# Case Study: A Two-Helix Minibinder on a Thioesterase-Like Protein

The target is a fluoroacetyl-CoA-specific thioesterase-like domain-containing protein from Eubacteriales.

Target sequence: MLETGIRGEAKEVVSESNSAQAMKSGELKVYATPSMIALMEQAAYKSVAAELEEGKGTVGTLMNVSHISATPLGMEVTAKSELVEIDRKRLVFKVEAFDERGRIGEGTHERFMIDNEKFQEKANNK

Starting binder sequence: SELEFELAQAQNLLGVIDMLLDEIEEMPPGDDDRDQLLDDVEMLLRNLEAIRERNDPAAFEPEERLAREYRARFERLAREQREREARRAAR

Predicted complex (target, then binder):
Amino acid sequence: MLETGIRGEAKEVVSESNSAQAMKSGELKVYATPSMIALMEQAAYKSVAAELEEGKGTVGTLMNVSHISATPLGMEVTAKSELVEIDRKRLVFKVEAFDERGRIGEGTHERFMIDNEKFQEKANNK
Amino acid sequence: SELEFELAQAQNLLGVIDMLLDEIEEMPPGDDDRDQLLDDVEMLLRNLEAIRERNDPAAFEPEERLAREYRARFERLAREQREREARRAAR
Repeated sequence: MLETGIRGEAKEVVSESNSAQAMKSGELKVYATPSMIALMEQAAYKSVAAELEEGKGTVGTLMNVSHISATPLGMEVTAKSELVEIDRKRLVFKVEAFDERGRIGEGTHERFMIDNEKFQEKANNK
Repeated sequence: SELEFELAQAQNLLGVIDMLLDEIEEMPPGDDDRDQLLDDVEMLLRNLEAIRERNDPAAFEPEERLAREYRARFERLAREQREREARRAAR
């Protein structure tokens, strides 16, 4: 059942491939902001996937987060989400990210429920 | 980069708006659910406009054209809704 309070989690280890240098979001070998955002999205969208009807999914429509601490190569990062508001097709999540030393990011993320096949067809034919 | 992320968000917004507008066009004017979908479209258009305001307009030229087109569709459908509701209230 889709309801507020649903929580999600996703983890990865900082490596050269998800670093700012590799993602072209900076010159340093530290965890990239785009990588943190992607991990936050992964936590959120997977947390509700089983509660949706077959053939339905979500797409991200807002990401308003701060990345407040750098994380070096080799350290594990964890993104956490909580579904805090449901407004018909609109879902609002609180998102956070942590490394082994503490919180490295936080904010809000919104997703919209869509029909997967229909949305994909419109994207392909735009 | 941060621009690439913002562009991806704008593209998702445009896709959702297009789908909602199609759904709205299949609903009878004056339907309460149609009105709620129109509210969703307006909110998403505002989110898209906010992305545009914080970025270089030249980077968003294809998205800008679609945004204007979808804004026009929205305004037409919203006008149809208001006119039907006004007729219903007058009875």

Every structure and every effect on binding described here was computed, not measured.

## Trial 1: Tyrosine in place of Gln9

Gln9 sat in the binder's first helix, its side chain hydrogen-bonded to the backbone of the target's Leu62. The swap put an aromatic ring there.

Flag on tyrosine at position 9: a possible affinity gain, by prediction, and a plain one. The design became the baseline. Tyr9 hydrogen-bonded to target Glu41 and His109 and lay against Gly60, Thr61, Leu62 and Met63, while binder Met19 lost its contact with Ile114. The larger side chain probably helped by covering more of the target while keeping polar partners.

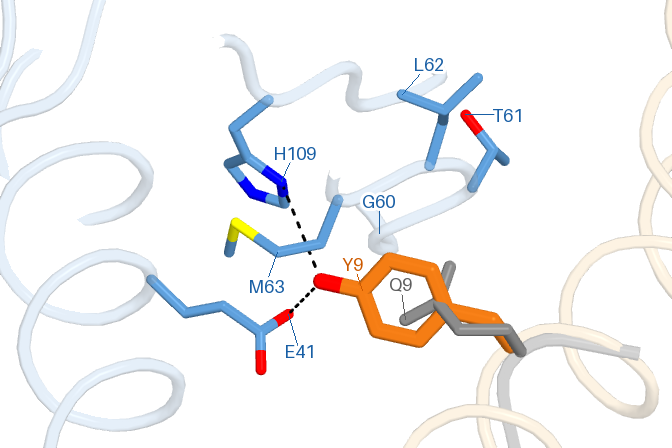
Tyrosine (orange) in place of Gln9 (gray), with target residues Glu41, Gly60, Thr61, Leu62, Met63 and His109 in blue. Dashes in these pictures mark polar contacts in a single prediction; the text counts only contacts that most of the models share.

## Trial 2: Leucine in place of Glu2, glutamine in place of Asp18, proline in place of Asp40

Three swaps came together. In the first helix, Glu2 made only slight contact with target Ser25, Thr33 and Pro34, and Asp18 formed a salt bridge with Lys122. In the second helix, Asp40 paired with Arg88 but lay near the like-charged Asp87.

Following these swaps, the binder was predicted to bind the target more weakly, and the baseline stood. Leu2 settled against Thr33 and Pro34, but Gln18 had little contact with Lys122, and Pro40 touched only Phe112. Tyr9 also lost its bond to His109, and Glu23 its salt bridge with Lys89. Lost charge pairing is a likely factor, though the trial cannot say which swap cost most.

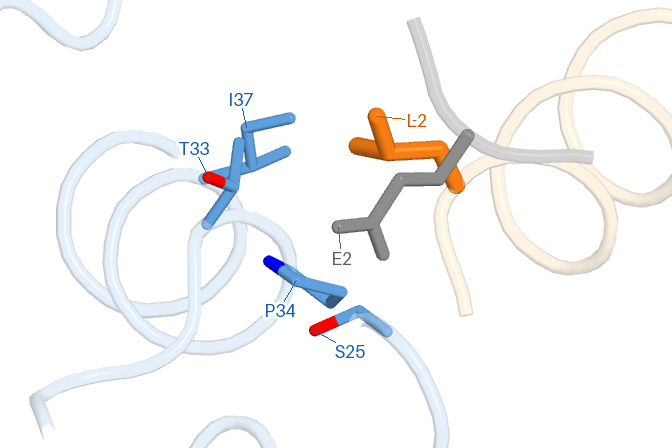
Leucine in place of Glu2, near target Ser25, Thr33, Pro34 and Ile37.

## Trial 3: Lysine in place of Gln36

Gln36, in the second helix, grazed the target's Arg88. The swap brought a positive charge to a positive neighbor.

The lysine change seemed to do nothing to predicted binding, and the baseline was kept. Lys36 rested more fully against Arg88; any gain in contact may have been offset by the repulsion of like charges.

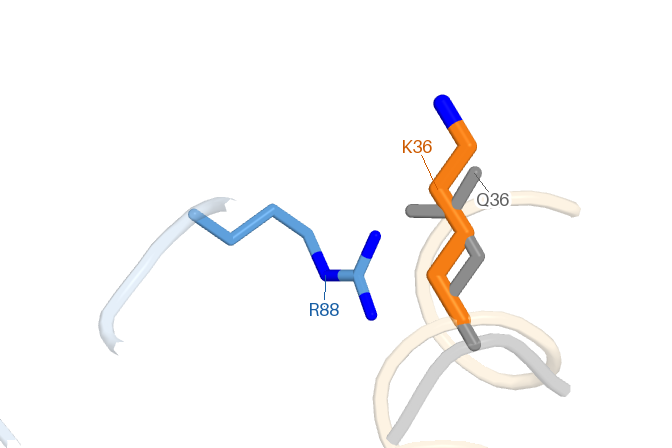
Lysine in place of Gln36, beside target Arg88.

## Trial 4: Tryptophan in place of Tyr9, glutamine in place of Met43

Tyr9 held the contacts described in trial 1. Met43, in the second helix, lay against target Arg90.

It is this pair of swaps whose consequences are reported here: predicted binding worsened, and the baseline stood. Trp9 kept its hydrogen bond to Glu41 and touched Ile37, Gly60 and Met63, but lost His109, Thr61 and Leu62. Gln43 still met Arg90. Elsewhere, binder Asn47 gained a bond to Glu110, while Glu23 lost Lys89. The bulkier ring may have fitted this patch less well, but the two swaps were not separated.

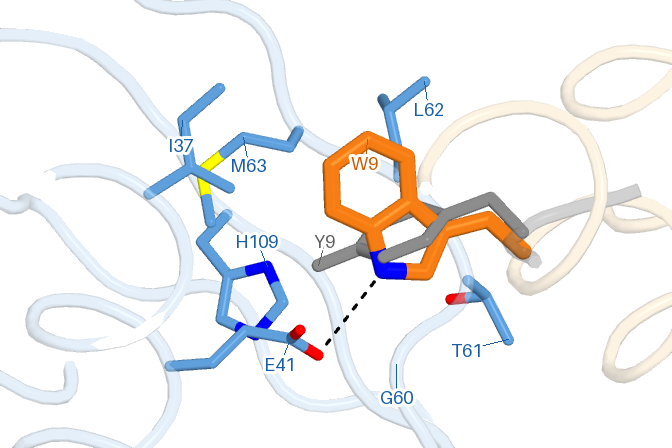
Tryptophan in place of Tyr9, with target Ile37, Glu41, Gly60, Thr61, Leu62, Met63 and His109.

## Trial 5: Methionine in place of Glu2

Glu2, near the start of the first helix, still made only marginal contact with target Ser25, Thr33 and Pro34. This time it was changed alone.

In the methionine variant, the binder's predicted hold on the target was plainly stronger, and this design became the baseline. Met2 lay against Thr33, Pro34 and Ile37. A flexible, nonpolar side chain probably suits Pro34 and Ile37 better than a charged one.

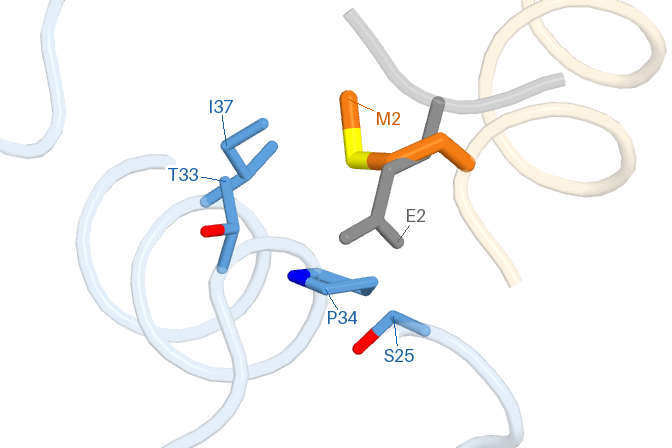
Methionine in place of Glu2, near target Ser25, Thr33, Pro34 and Ile37.

## Trial 6: Valine in place of Phe5, histidine in place of Tyr9, threonine in place of Met19

All three positions lie in the first helix. Phe5 covered target Ile37 and Met63, Tyr9 held its patch around Thr61, and Met19 touched Lys118, Phe119 and Lys122.

Flag on this trio: a possible affinity loss, by prediction, so the baseline stood. Val5 met only Pro34. His9 kept Glu41, Gly60, Thr61 and Met63 but lost Leu62 and His109. Thr19 reached only Lys122, and binder Asn12 lost Phe119. Smaller side chains probably left more of the target uncovered, with the blame shared among them.

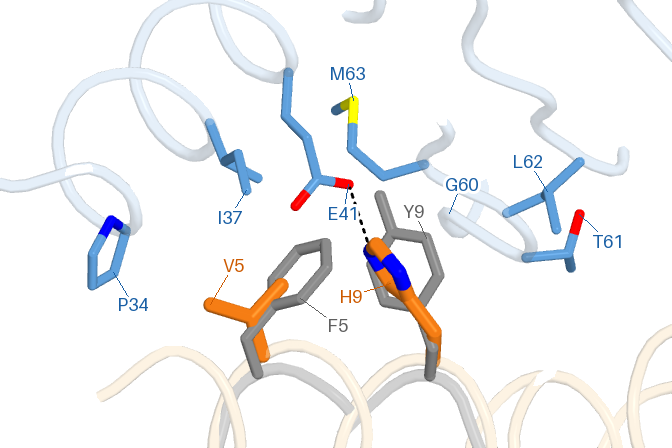
Histidine in place of Tyr9 and valine in place of Phe5, with target Pro34, Ile37, Glu41, Gly60, Thr61, Leu62 and Met63.

## Trial 7: Arginine in place of Leu13, glutamic acid in place of Gly15, tryptophan in place of Met43

Leu13, in the first helix, lay against target Thr61. Gly15 skimmed Phe119 and Lys122, and Met43 rested on Arg90.

Following these swaps, the binder was predicted to bind the target more weakly, and the baseline was retained. Yet contacts were added: Arg13 formed a salt bridge with Glu110 and hydrogen-bonded to the backbone of Thr61, Glu15 met Phe119 and Ala123, and Trp43 touched Arg90 and Glu110. Binder Asp39, through its backbone, and Asp40 also gained bonds to Arg90. The one recorded loss was Glu23's salt bridge with Lys89, so the contacts do not clearly explain the result.

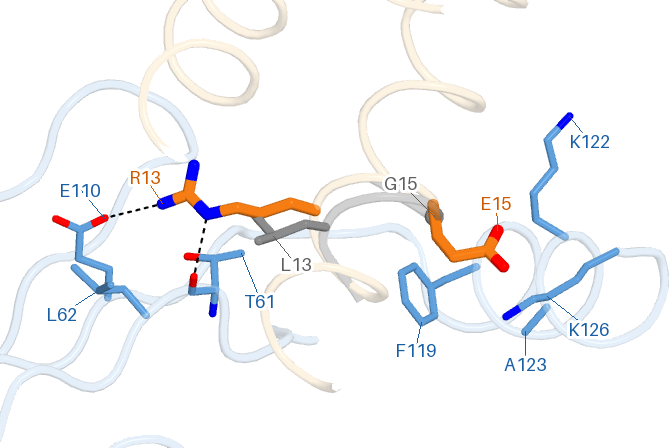
Glutamic acid in place of Gly15 and arginine in place of Leu13, with target Thr61, Leu62, Glu110, Phe119, Lys122, Ala123 and Lys126.

## Trial 8: Glutamic acid in place of Tyr9, lysine in place of Leu13

Here two neighboring first-helix positions both received charges. Tyr9 still held its broad patch, and Leu13 still lay against target Thr61.

The double change seemed to hurt predicted binding badly, and the baseline stood. Glu9 touched Thr61, Leu62 and Met63 and hydrogen-bonded to the backbone of Met63, but Glu41, Gly60 and His109 were lost. Lys13 stayed on Thr61 and bonded to its backbone. Charge is probably costly where the binder had offered an aromatic ring and a nonpolar chain, though neither swap was tested alone.

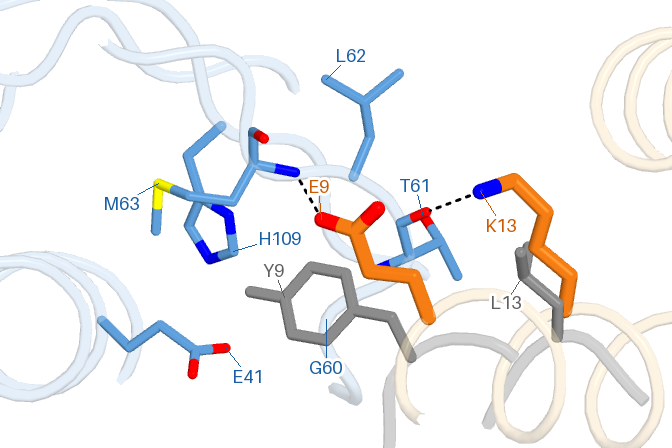
Glutamic acid in place of Tyr9 and lysine in place of Leu13, with target Glu41, Gly60, Thr61, Leu62, Met63 and His109.

## Trial 9: Leucine in place of Asn12

Asn12, in the first helix, touched target Val59 and Phe119, and its side chain hydrogen-bonded to the backbone of Gly60.

It is leucine at position 12 whose consequences are reported here: predicted binding worsened, and the baseline was kept. Leu12 touched only Phe119. Leucine's side chain cannot form hydrogen bonds, so the lost link to Gly60 is the likely cost.

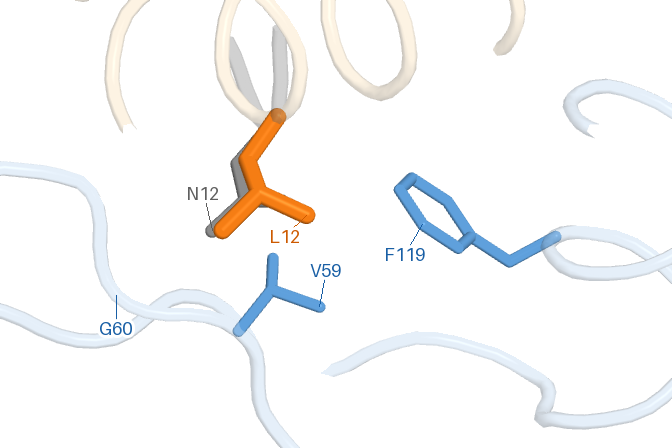
Leucine in place of Asn12, with target Val59, Gly60 and Phe119.

## Trial 10: Glutamine in place of Asp18

Asp18, in the first helix, formed a salt bridge with target Lys122. The swap removed the charge but kept a polar side chain.

In the glutamine variant, the binder's predicted hold on the target was essentially unchanged, and the baseline stayed. Gln18 still rested on Lys122. Binder Asp22 also pairs with that lysine, which may be why one lost charge mattered so little.

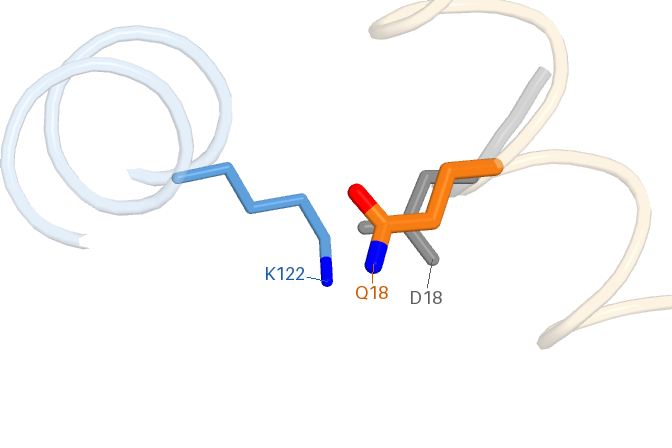
Glutamine in place of Asp18, beside target Lys122.

## Trial 11: Leucine in place of Tyr9, methionine in place of Gln36

Tyr9 held its bonds to target Glu41 and His109 and its wide contact around Thr61. Gln36 now both touched and hydrogen-bonded to Arg88.

Flag on the pair: a possible affinity gain, by prediction, and a plain one; this design became the baseline. Leu9 kept Gly60, Thr61 and Leu62 but gave up both hydrogen bonds, and Met36 still lay against Arg88. Binder Asn12 lost Phe119. With fewer contacts overall, the gain is not explained by them, and neither swap can claim it.

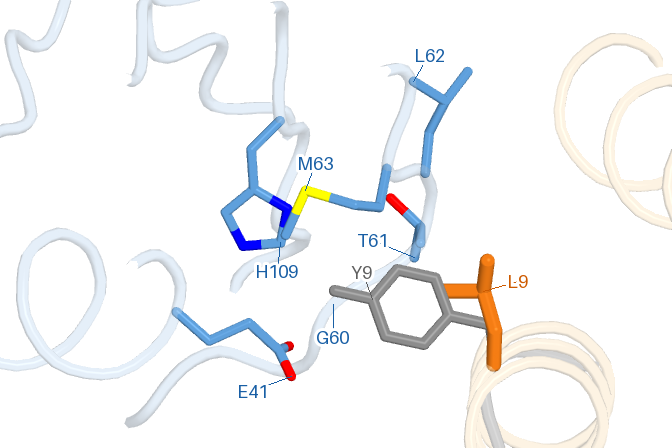
Leucine in place of Tyr9, with target Glu41, Gly60, Thr61, Leu62, Met63 and His109.

## Trial 12: Valine in place of Leu20

Leu20, in the first helix, lay against target Phe112. Valine is nonpolar too, but shorter.

Following the swap, the binder was predicted to bind the target about as strongly as before, and the baseline stayed. Val20 kept the contact with Phe112, so its nonpolar character was probably enough.

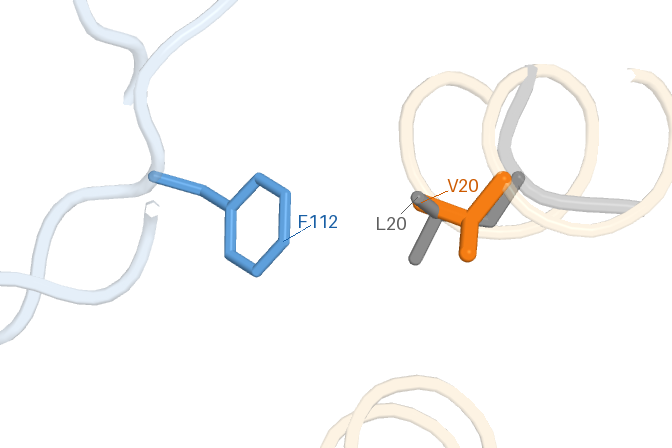
Valine in place of Leu20, beside target Phe112.

## Trial 13: Methionine in place of Phe5

Phe5, near the start of the first helix, covered target Ile37 and Met63.

The methionine change seemed to do nothing to predicted binding, and the baseline stayed. Met5 kept Ile37 and exchanged Met63 for Pro34. One nonpolar side chain probably stood in adequately for another.

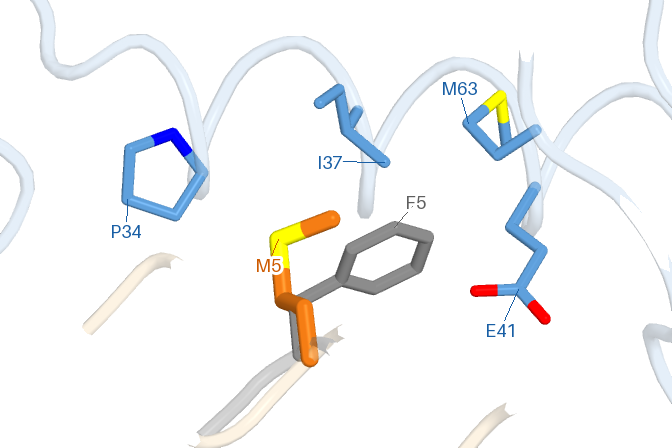
Methionine in place of Phe5, with target Pro34, Ile37, Glu41 and Met63.

## Trial 14: Serine in place of Leu9, aspartic acid in place of Glu23

Leu9 covered target Gly60, Thr61 and Leu62. Glu23, farther along the same helix, paired with Lys89.

It is this pair whose consequences are reported here: predicted binding worsened greatly, and the baseline stood. Ser9 scarcely reached Gly60 and Thr61, while Asp23 switched its salt bridge to Lys118. Since a charge pair survived at 23, the small, polar serine is the likelier cause, but the swaps were not separated.

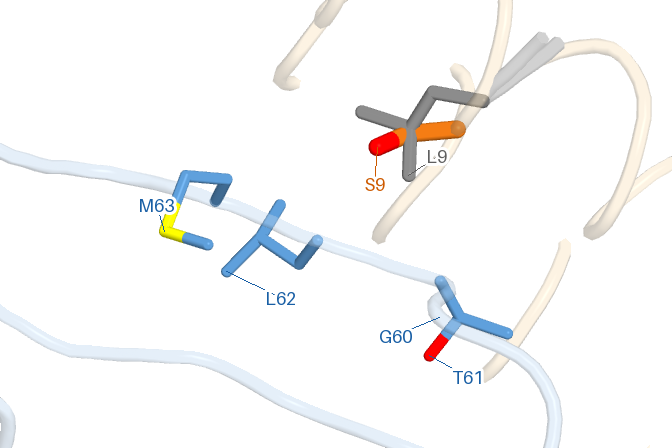
Serine in place of Leu9, with target Gly60, Thr61, Leu62 and Met63.

## Trial 15: Arginine in place of Phe5

Phe5 again covered target Ile37 and Met63. This swap exchanged its ring for a long, positively charged side chain.

In the arginine variant, the binder's predicted hold on the target was about the same, and the baseline stayed. Arg5 touched Pro34 and formed a salt bridge with Glu41. That opposite-charge pairing may have made up for the lost nonpolar contact.

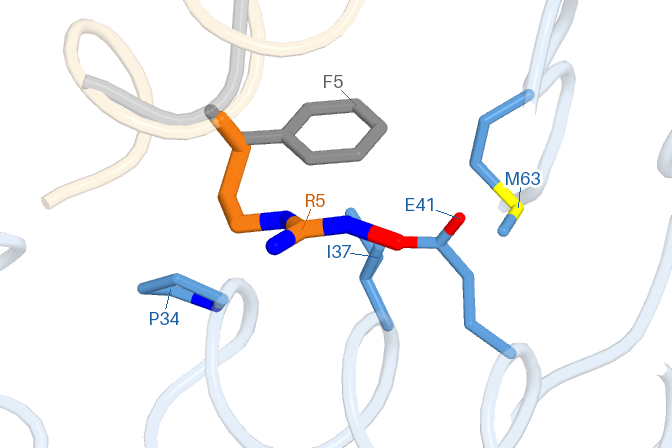
Arginine in place of Phe5, with target Pro34, Ile37, Glu41 and Met63.

## Trial 16: Isoleucine in place of Leu13, aspartic acid in place of Met36, aspartic acid in place of Glu49

Leu13 lay against target Thr61 and Met36 against Arg88. Glu49, in the second helix, had no lasting contact with the target.

Flag on the three swaps: a possible affinity gain, by prediction, again a plain one, and the design became the baseline. Ile13 kept Thr61, Asp36 added a salt bridge to its contact with Arg88, and Asp49 still touched nothing steadily. The new charge pair is a plausible contributor, but the trial does not isolate it.

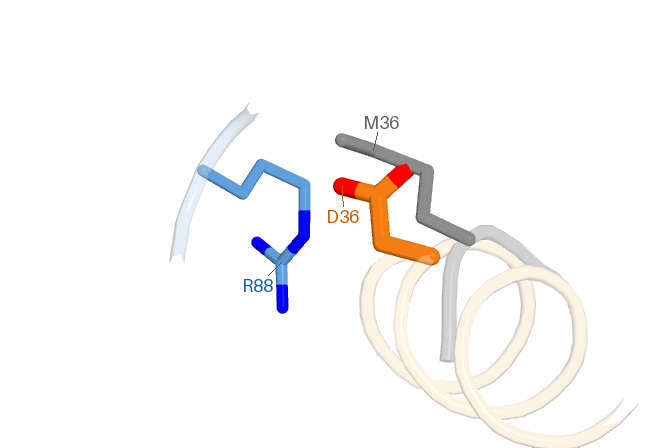
Aspartic acid in place of Met36, beside target Arg88.

## Trial 17: Glutamine in place of Arg91

Arg91, the binder's last residue, sat in a loop without steady contact with the target.

Following the swap, the binder was predicted to bind the target about as strongly as before, and the baseline stayed. Gln91 made no steady contact either, which fits the result.

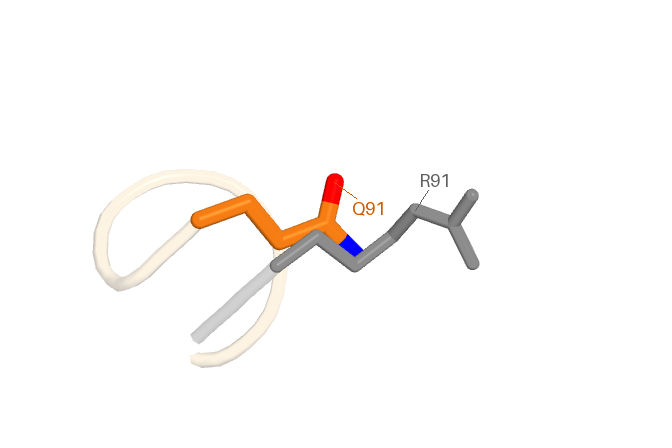
Glutamine in place of Arg91, with no target residue close enough to be drawn.

## The best design

The best design was the baseline set in trial 16. It carried Met2, Leu9, Ile13, Asp36 and Asp49, and its predicted binding was far better than the starting binder's.

Final binder sequence: SMLEFELALAQNILGVIDMLLDEIEEMPPGDDDRDDLLDDVEMLLRNLDAIRERNDPAAFEPEERLAREYRARFERLAREQREREARRAAR

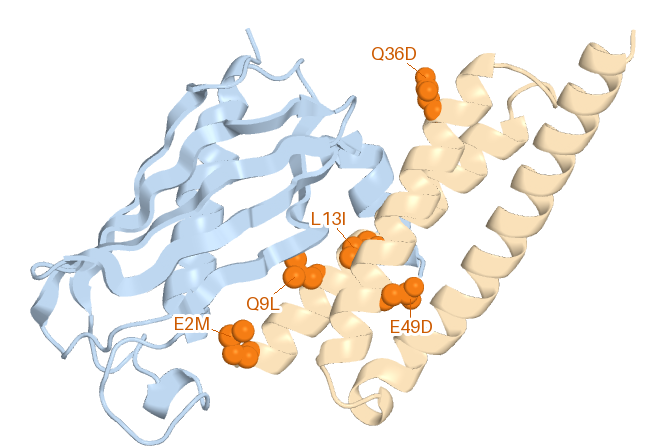
The whole final complex, with the target in pale blue, the binder in pale orange, and the side chains that differ from the start as orange spheres.

## What this target wants from a binder

The predictions favor a first helix that presents nonpolar side chains to the target. Position 9 matters most clearly: it faces Gly60, Thr61 and Leu62, and tyrosine and leucine both appeared in improved designs, leucine alongside another swap. Serine and glutamic acid there accompanied the largest losses, also in company. Position 2 favors methionine against Thr33, Pro34 and Ile37. Position 13 suits leucine or isoleucine on Thr61; arginine and lysine appeared only in weaker combinations.

Position 12 needs asparagine's hydrogen bond to the backbone of Gly60, and leucine, tested alone, was predicted to cost affinity. Positions 5 and 20 are more forgiving: phenylalanine, methionine and arginine scored alike at 5, as did leucine and valine at 20.

The target's Arg88, Lys89 and Lys122 invite acidic partners, which the final design supplies from Asp36 and Asp40, Glu23, and Asp18 and Asp22. Not every pair is essential, since glutamine replaced Asp18 without predicted loss. Position 36 also tolerated lysine.

The things to avoid are small or charged side chains at position 9, loss of the polar group at position 12, and effort spent on residues such as 91 that never reach the target.